An arginine stands on a helix of the DUF5830 family protein from Halococcus, beside a patch of leucine and isoleucine side chains edged with acidic residues. This surface is the target of a 71-residue minibinder. None of the binders described here has been made or assayed, and both their structures and their binding outcomes are computed.

Target sequence: MSDADPVELGVELLATLDDASLDLATAIDRLETVTDDPHTTREILDTAEMRGVIEREDGLVRVLSGEFVRFGRDVVTREGEFTCRRCGASVSTGYFLCLDVGEHGPFGSSCIEKVVGRR

Starting binder: NEAARRARILAGKKVAVAEGRELLKTHSSRDAKRLEKVLIFINSLGDNENVNTLEMALVAIQKLVAKIKAE

Structure prediction before any mutation:
Amino acid sequence: MSDADPVELGVELLATLDDASLDLATAIDRLETVTDDPHTTREILDTAEMRGVIEREDGLVRVLSGEFVRFGRDVVTREGEFTCRRCGASVSTGYFLCLDVGEHGPFGSSCIEKVVGRR
Amino acid sequence: NEAARRARILAGKKVAVAEGRELLKTHSSRDAKRLEKVLIFINSLGDNENVNTLEMALVAIQKLVAKIKAE
Repeated sequence: MSDADPVELGVELLATLDDASLDLATAIDRLETVTDDPHTTREILDTAEMRGVIEREDGLVRVLSGEFVRFGRDVVTREGEFTCRRCGASVSTGYFLCLDVGEHGPFGSSCIEKVVGRR
Repeated sequence: NEAARRARILAGKKVAVAEGRELLKTHSSRDAKRLEKVLIFINSLGDNENVNTLEMALVAIQKLVAKIKAE
């Protein structure tokens, strides 16, 4: 379980997504790597909107910050023994998203792309 | 009128949640798992929740229900 405040981590994760907008199901998918508690998910969305990171409009989550993850700078790798936070698989290469509040991971190579919004 | 919009969204929620739960009885696809998560989310919300949040959840349920029915 991550030591980072899940609300702060979730808000920053939303700020880094490639998508300009996403439906709630996709947002929950991304935030599930941070929390599986729907109350925490609601708090993340409320806090992100209060801070101007997102807007909830037309039935969608619109990302207002426009920041994007850049591999090589914002994603780092470590060799070792890891359990992917998204799918639970054992992996020898862990991918970590570098956020201002801390690293978010580990993920496998395919899962990190799904977390950051690369189709 | 805000009160009327909220009433329509809450009425839609009741129908969409019931339909979503019925689909989950016979579907276990990836989209069905996504639908289940949205149902858990919307059911954690009170009727006085931000109306845009309720609408967002309702739209997501309706979209997933339609997609699953088309499978």

The arginine is target R42, which joins target L24, I28, T41 and L45 around F41, on the binder's second helix. From the same helix, R34 and K37 pair with target acids, while M56 on the third helix lies against target L24, R56, G59 and V61. Each round mutates the current lead, initially the starting binder, and mutated positions always belong to the binder.

In round 1, F to Y at position 41 with E to S at position 55 yields a much looser predicted binder. No reliable bound arrangement emerges. F41 touches five target residues, whereas E55 only grazes target G59, so the added hydroxyl is the likelier cause, though the pair cannot be separated.

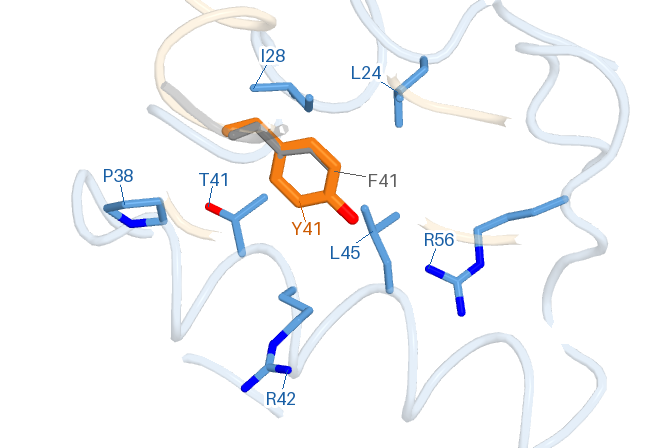
F to Y at position 41, old side chain gray and new orange, with target residues including L24, I28 and R42 in blue. In every panel, a dashed line is a polar contact in that particular model; the description keeps to bonds found in a majority of the models.

The round 2 binder, with F to W at position 41 and E to D at position 49, is expected to bind far less avidly than the current lead. It too cannot be placed with confidence. The indole may be too large for the site, while the loop mutation keeps a negative charge where E49 sits near target D46.

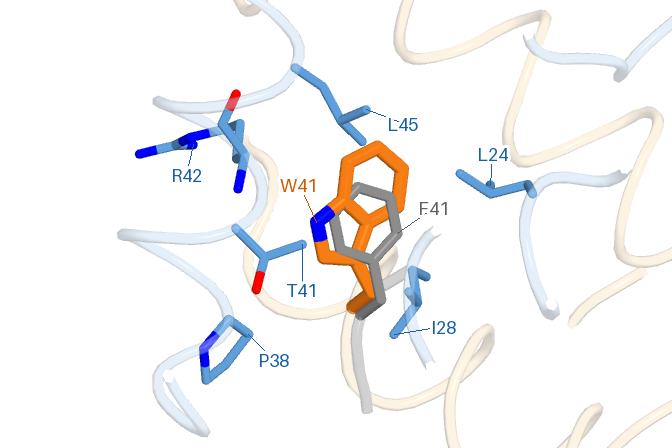
F to W at position 41, among target L24, I28, T41, R42 and L45.

For round 3, the model says that V to I at position 38 with V to L at position 59 greatly weakens the interface. The valines rest on target A25 and G59, and their replacements leave no dependable complex. Such small target residues allow a close approach, which may leave little room for extra carbons.

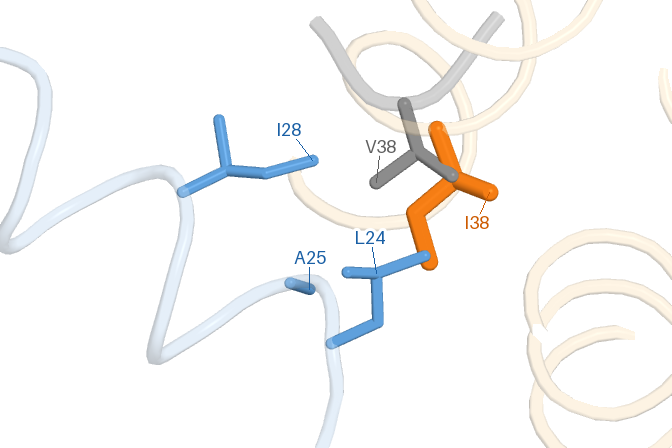
V to I at position 38, beside target L24, A25 and I28.

Round 4 brings K to R at position 37 and E to R at position 49, a large predicted setback. K37 lies against target I28 and forms salt bridges with target D29 and E32. Arginine keeps that charge in a different shape, but the variant's placement is too uncertain to show which mutation does the harm.

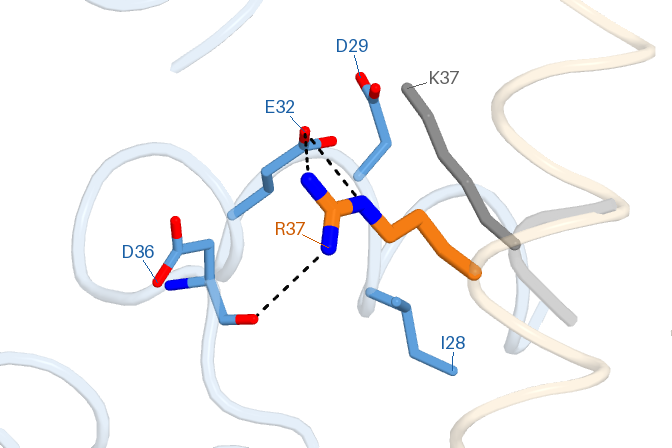
K to R at position 37, with target I28, D29, E32 and D36.

Relative to the current lead, R to H at position 34 with S to T at position 44 is predicted to disfavor complex formation in round 5. R34 touches target A25, hydrogen-bonds to target T26 and pairs with target D29; the shorter, mostly neutral histidine merely brushes that aspartate. T44 keeps serine's contact with target P38 and adds target H39 and R42, so the visible losses lie at position 34.

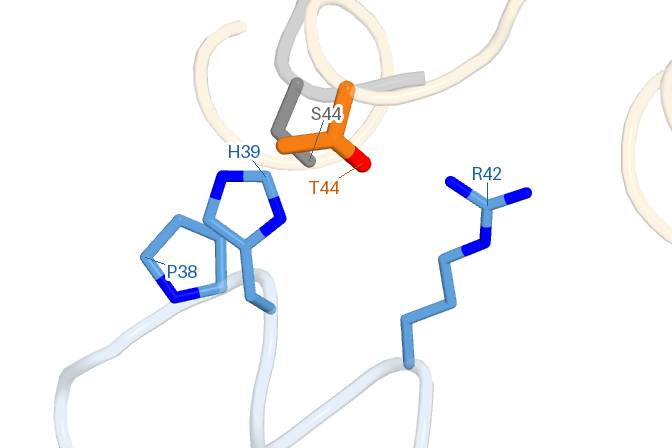
S to T at position 44, with target P38, H39 and R42.

Applied in round 6, I to E at position 40 and N to G at position 52 yield a looser modelled binder. Isoleucine's packing against target P38 dwindles to a graze, position 52 stays marginal to target R56, and binder K63 loses its salt bridge to target D23. Either the lost nonpolar contact or a helix-loosening glycine could be responsible.

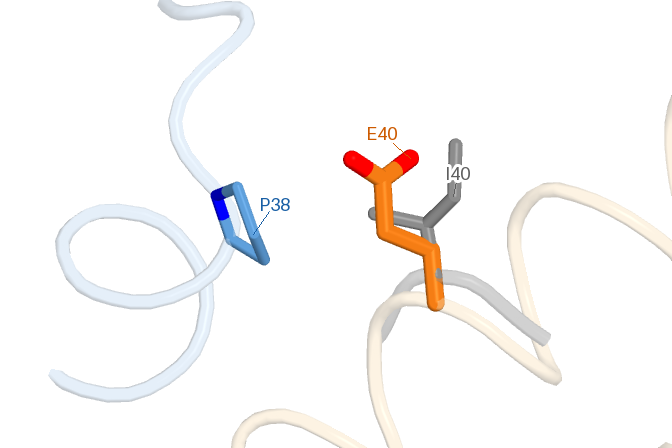
I to E at position 40, next to target P38.

With L to I at position 64, the round 7 binder is expected to bind about as avidly as the current lead. Both isomers only skim target A25 from the third helix, so branching probably matters little here. The mutation is not kept.

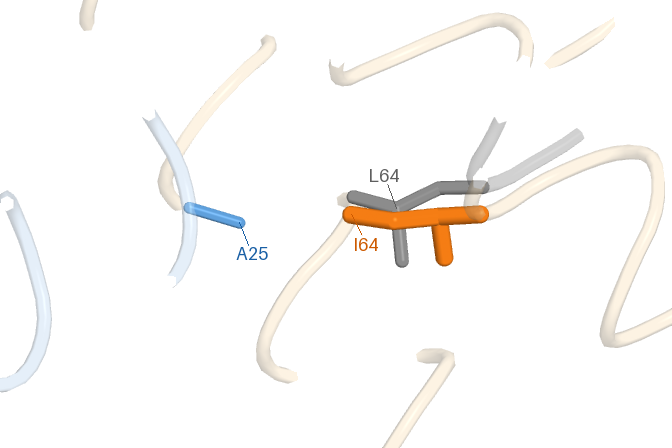
L to I at position 64, near target A25.

In round 8, the model says that T to I at position 53 weakens the interface. Threonine's hydrogen bond to target R56 gives way to packing against target L45 and D46. New hydrogen bonds appear nearby, but binder M56 leaves target L24 and G59, binder K63 loses its salt bridge, and binder R5 approaches the like-charged target R56. The isoleucine seems to shift the fit at its neighbors' expense.

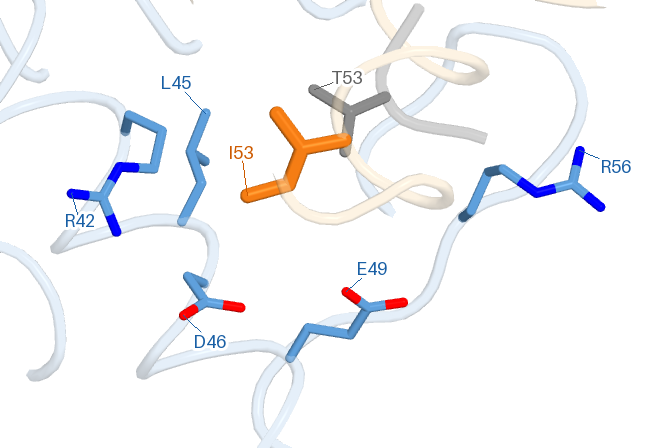
T to I at position 53, with target R42, L45, D46 and R56.

Round 9 combines E to K at position 36 with I to E at position 40, and the prediction is an improvement. Position 36 has no lasting target contact in either form, E40 again only grazes target P38, and binder N52 gains packing against target R56. These contacts do not readily explain the gain, although K36 and E40, one turn apart, might stabilize their helix as an ion pair. Both mutations enter the current lead.

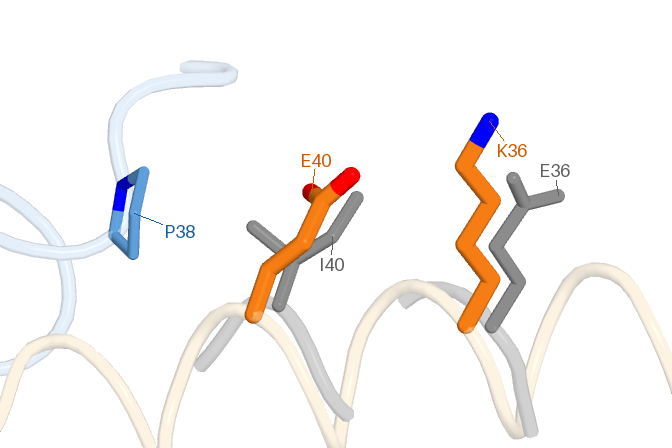
I to E at position 40 and E to K at position 36, with target P38.

Against this new lead, round 10's F to Y at position 41 and N to D at position 52 are predicted to disfavor complex formation strongly. Tyrosine keeps four of phenylalanine's partners but loses target T41. D52 gives up the packing and the hydrogen bond that N52 makes with target R56. Binder T53 also releases that arginine, and binder R34 loses its salt bridge to target D29.

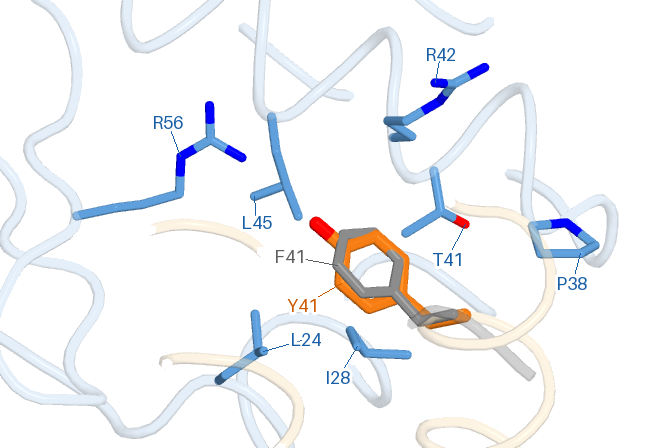
F to Y at position 41, with target L24, I28, T41, R42, L45 and R56.

In round 11, F to Y at position 41, applied alone, yields a much looser predicted binder. The ring again loses target T41, and now hydrogen-bonds to target R56, which loses its packing with binder N52 and its hydrogen bond with binder T53. One hydroxyl is thus enough for a large loss, perhaps because accommodating it disturbs both the ring's seat and the adjacent polar contacts.

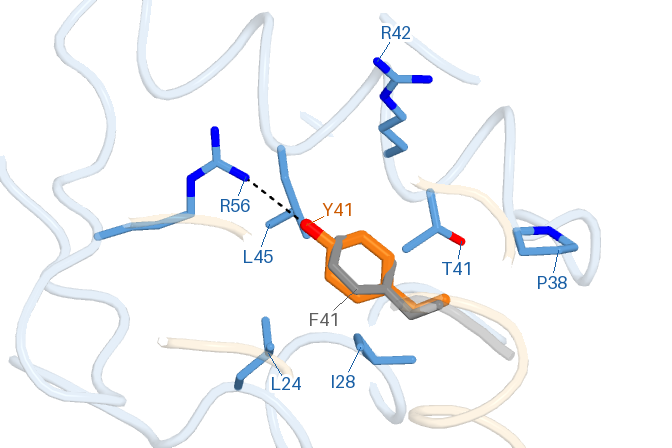
F to Y at position 41, shown with target residues including T41, R42 and R56.

The round 12 binder, with V to P at position 59, is expected to bind less avidly than the current lead. The contact moves from target G59 to target D58, binder F41 loses target L24, and binder R34 trades target D29 for target D23. Proline lacks the amide hydrogen that a helix uses, and plausibly distorts the third helix.

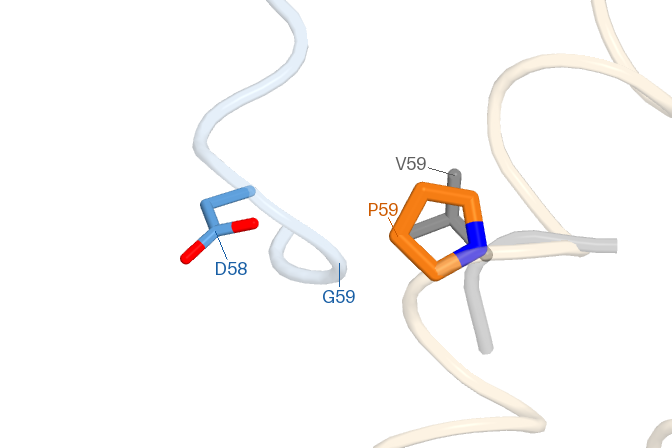
V to P at position 59, with target D58 and G59, the old binder laid onto the new pose.

For round 13, the model says that S to T at position 44 strengthens the interface. Serine touches only target P38, while threonine also reaches target H39 and makes a backbone hydrogen bond with target R42. Binder R30 gains a salt bridge to target D29. The extra methyl group appears to seat the end of the second helix better, which points to H34 as the liability in round 5. T44 joins the current lead.

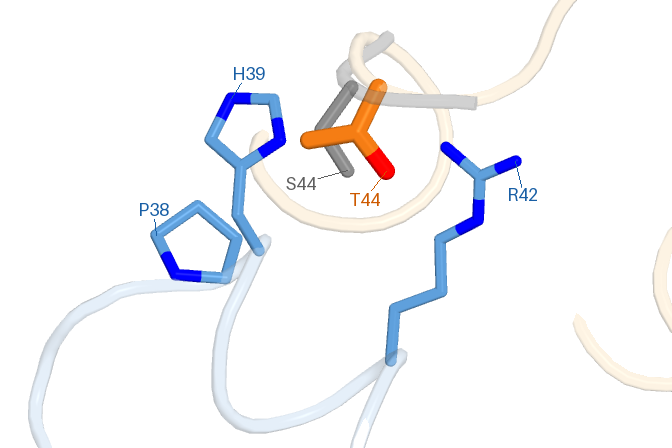
S to T at position 44, beside target P38, H39 and R42.

Round 14 pairs L to F at position 45 with E to V at position 49, a roughly neutral change in the prediction. F45 leans on target R42 as leucine does. V49 gives up a salt bridge to that arginine but also ends a repulsion with target D46, and the two effects may cancel. Neither loop mutation is retained.

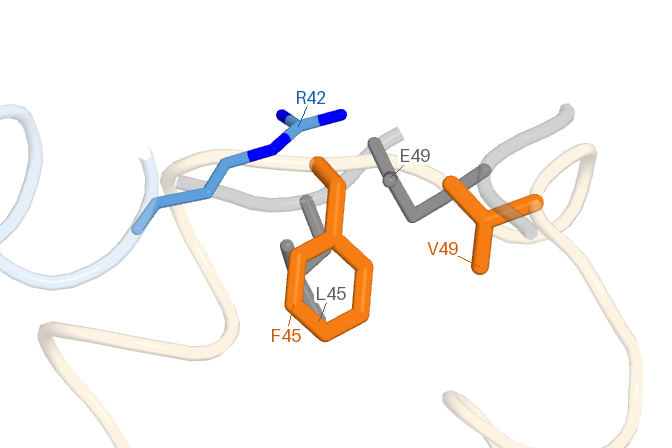
L to F at position 45 and E to V at position 49, with target R42.

Relative to the current lead, F to M at position 41 with A to E at position 57 is computed to disfavor complex formation in round 15. Methionine keeps four of the ring's partners but misses target L45, and binder T44 loses its hold on target P38 and R42. Position 57 only brushes target L24 either way. A flexible chain may fill the site less well than a ring, though the new charge could also contribute.

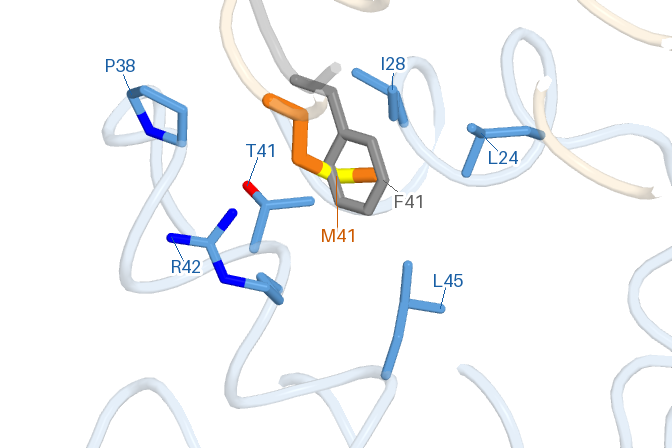
F to M at position 41, among target L24, I28, T41, R42 and L45.

Applied in round 16, F to A at position 41 yields a far looser predicted binder. The ring's five contacts give way to a complex that cannot be reliably modelled. A lone methyl group presumably leaves most of the nonpolar patch uncovered.

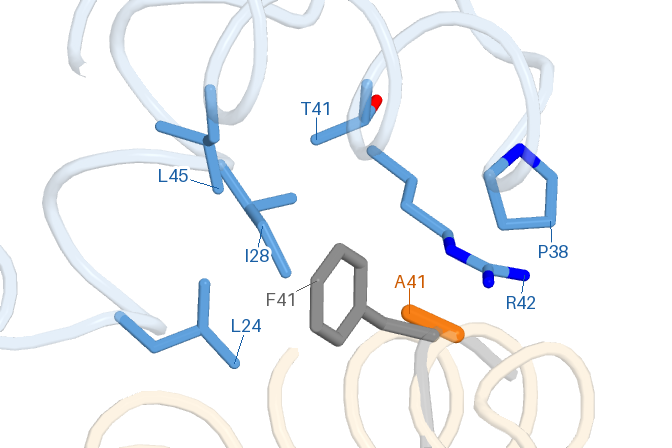
F to A at position 41, with target L24, I28, R42 and L45, the variant laid onto the earlier design's pose.

With R to L at position 34 and V to A at position 59, the round 17 binder is expected to bind much less avidly than the current lead. Leucine lies against target A25 and D29 but cannot replace arginine's hydrogen bond and salt bridge. Alanine scarcely reaches target G59, and binder N52 and E55 lose their contacts too. Both helices are affected, so the cost may be shared.

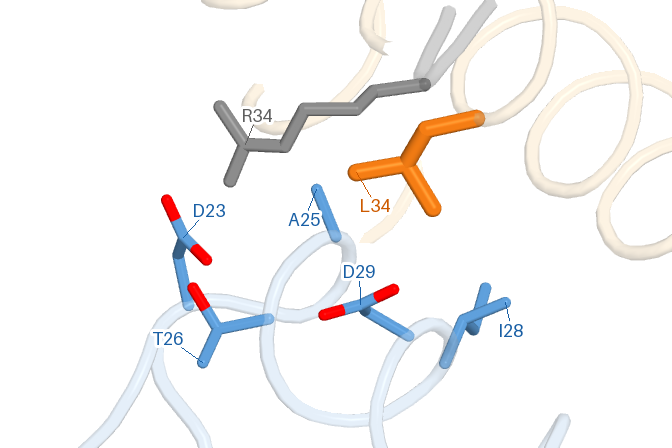
R to L at position 34, with target A25, T26 and D29.

In round 18, the model says that R to E at position 30 with E to R at position 49 leaves the interface about as strong as before. E30 forfeits the salt bridge to target D29. R49 reverses glutamate's situation, pairing with target D46 while facing the positive target R42 and R56. Such mixed surroundings may penalize either charge, and this tolerance casts suspicion on R37 in round 4. The current lead stands.

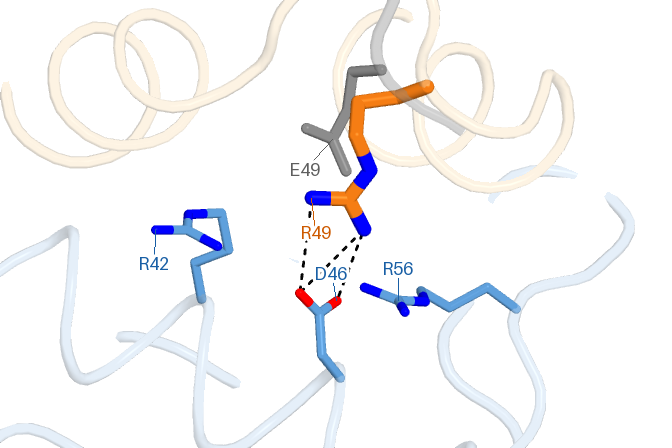
E to R at position 49, with target R42, D46 and R56.

Round 19 makes M to H at position 56, a predicted setback. Histidine loses target V61, adds target E57 and L60, and hydrogen-bonds to the latter's backbone. Meanwhile binder R30 and R34 lose their salt bridges to target D29, and binder T44 its hydrogen bond to target R42. The polar ring seems to win its local contacts by displacing the binder elsewhere.

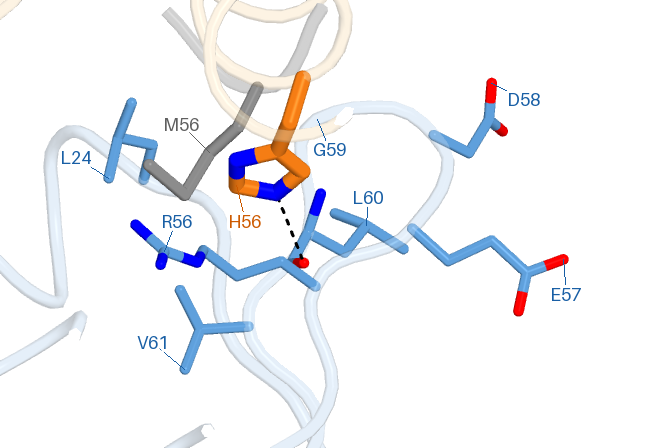
M to H at position 56, with target L24, R56, G59, L60 and V61.

The best design overall is the lead from round 13, carrying E to K at position 36, I to E at position 40 and S to T at position 44. It is predicted to bind far better than the starting binder, and its interface is modelled with confidence.

Final binder: NEAARRARILAGKKVAVAEGRELLKTHSSRDAKRLKKVLEFINTLGDNENVNTLEMALVAIQKLVAKIKAE

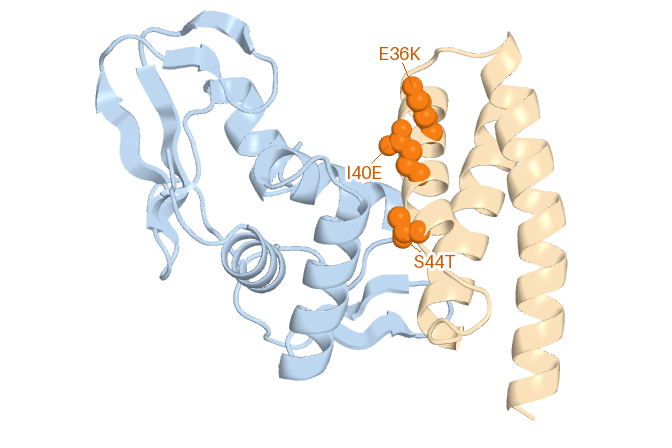
The whole final complex, target pale blue and binder pale orange, with side chains that differ from the start as orange spheres.

The predictions favor, above all, phenylalanine at binder position 41, set against target L24, I28, T41, R42 and L45. Tyrosine and alanine each cost heavily on their own, and the pairs containing tryptophan or methionine also lose ground. Along the same helix, the preference is for threonine at 44, against target P38 and H39, and apparently for arginine at 34, reaching target T26 and D29. Binder K36 and E40 help as a pair, with neither tested alone.

On the third helix, the predictions favor polar N52 and T53 to hold target R56, a flexible, nonpolar M56 beside target L24 and V61, and valine at 59 against target G59. Proline at 59 is best avoided, and results from paired mutations caution against resizing the valines at 38 and 59 or replacing lysine at 37. Binder positions 30, 45, 49 and 64 appear more forgiving. A new local contact is a poor bargain in these models when it costs the established bonds to target D29, R42 or R56.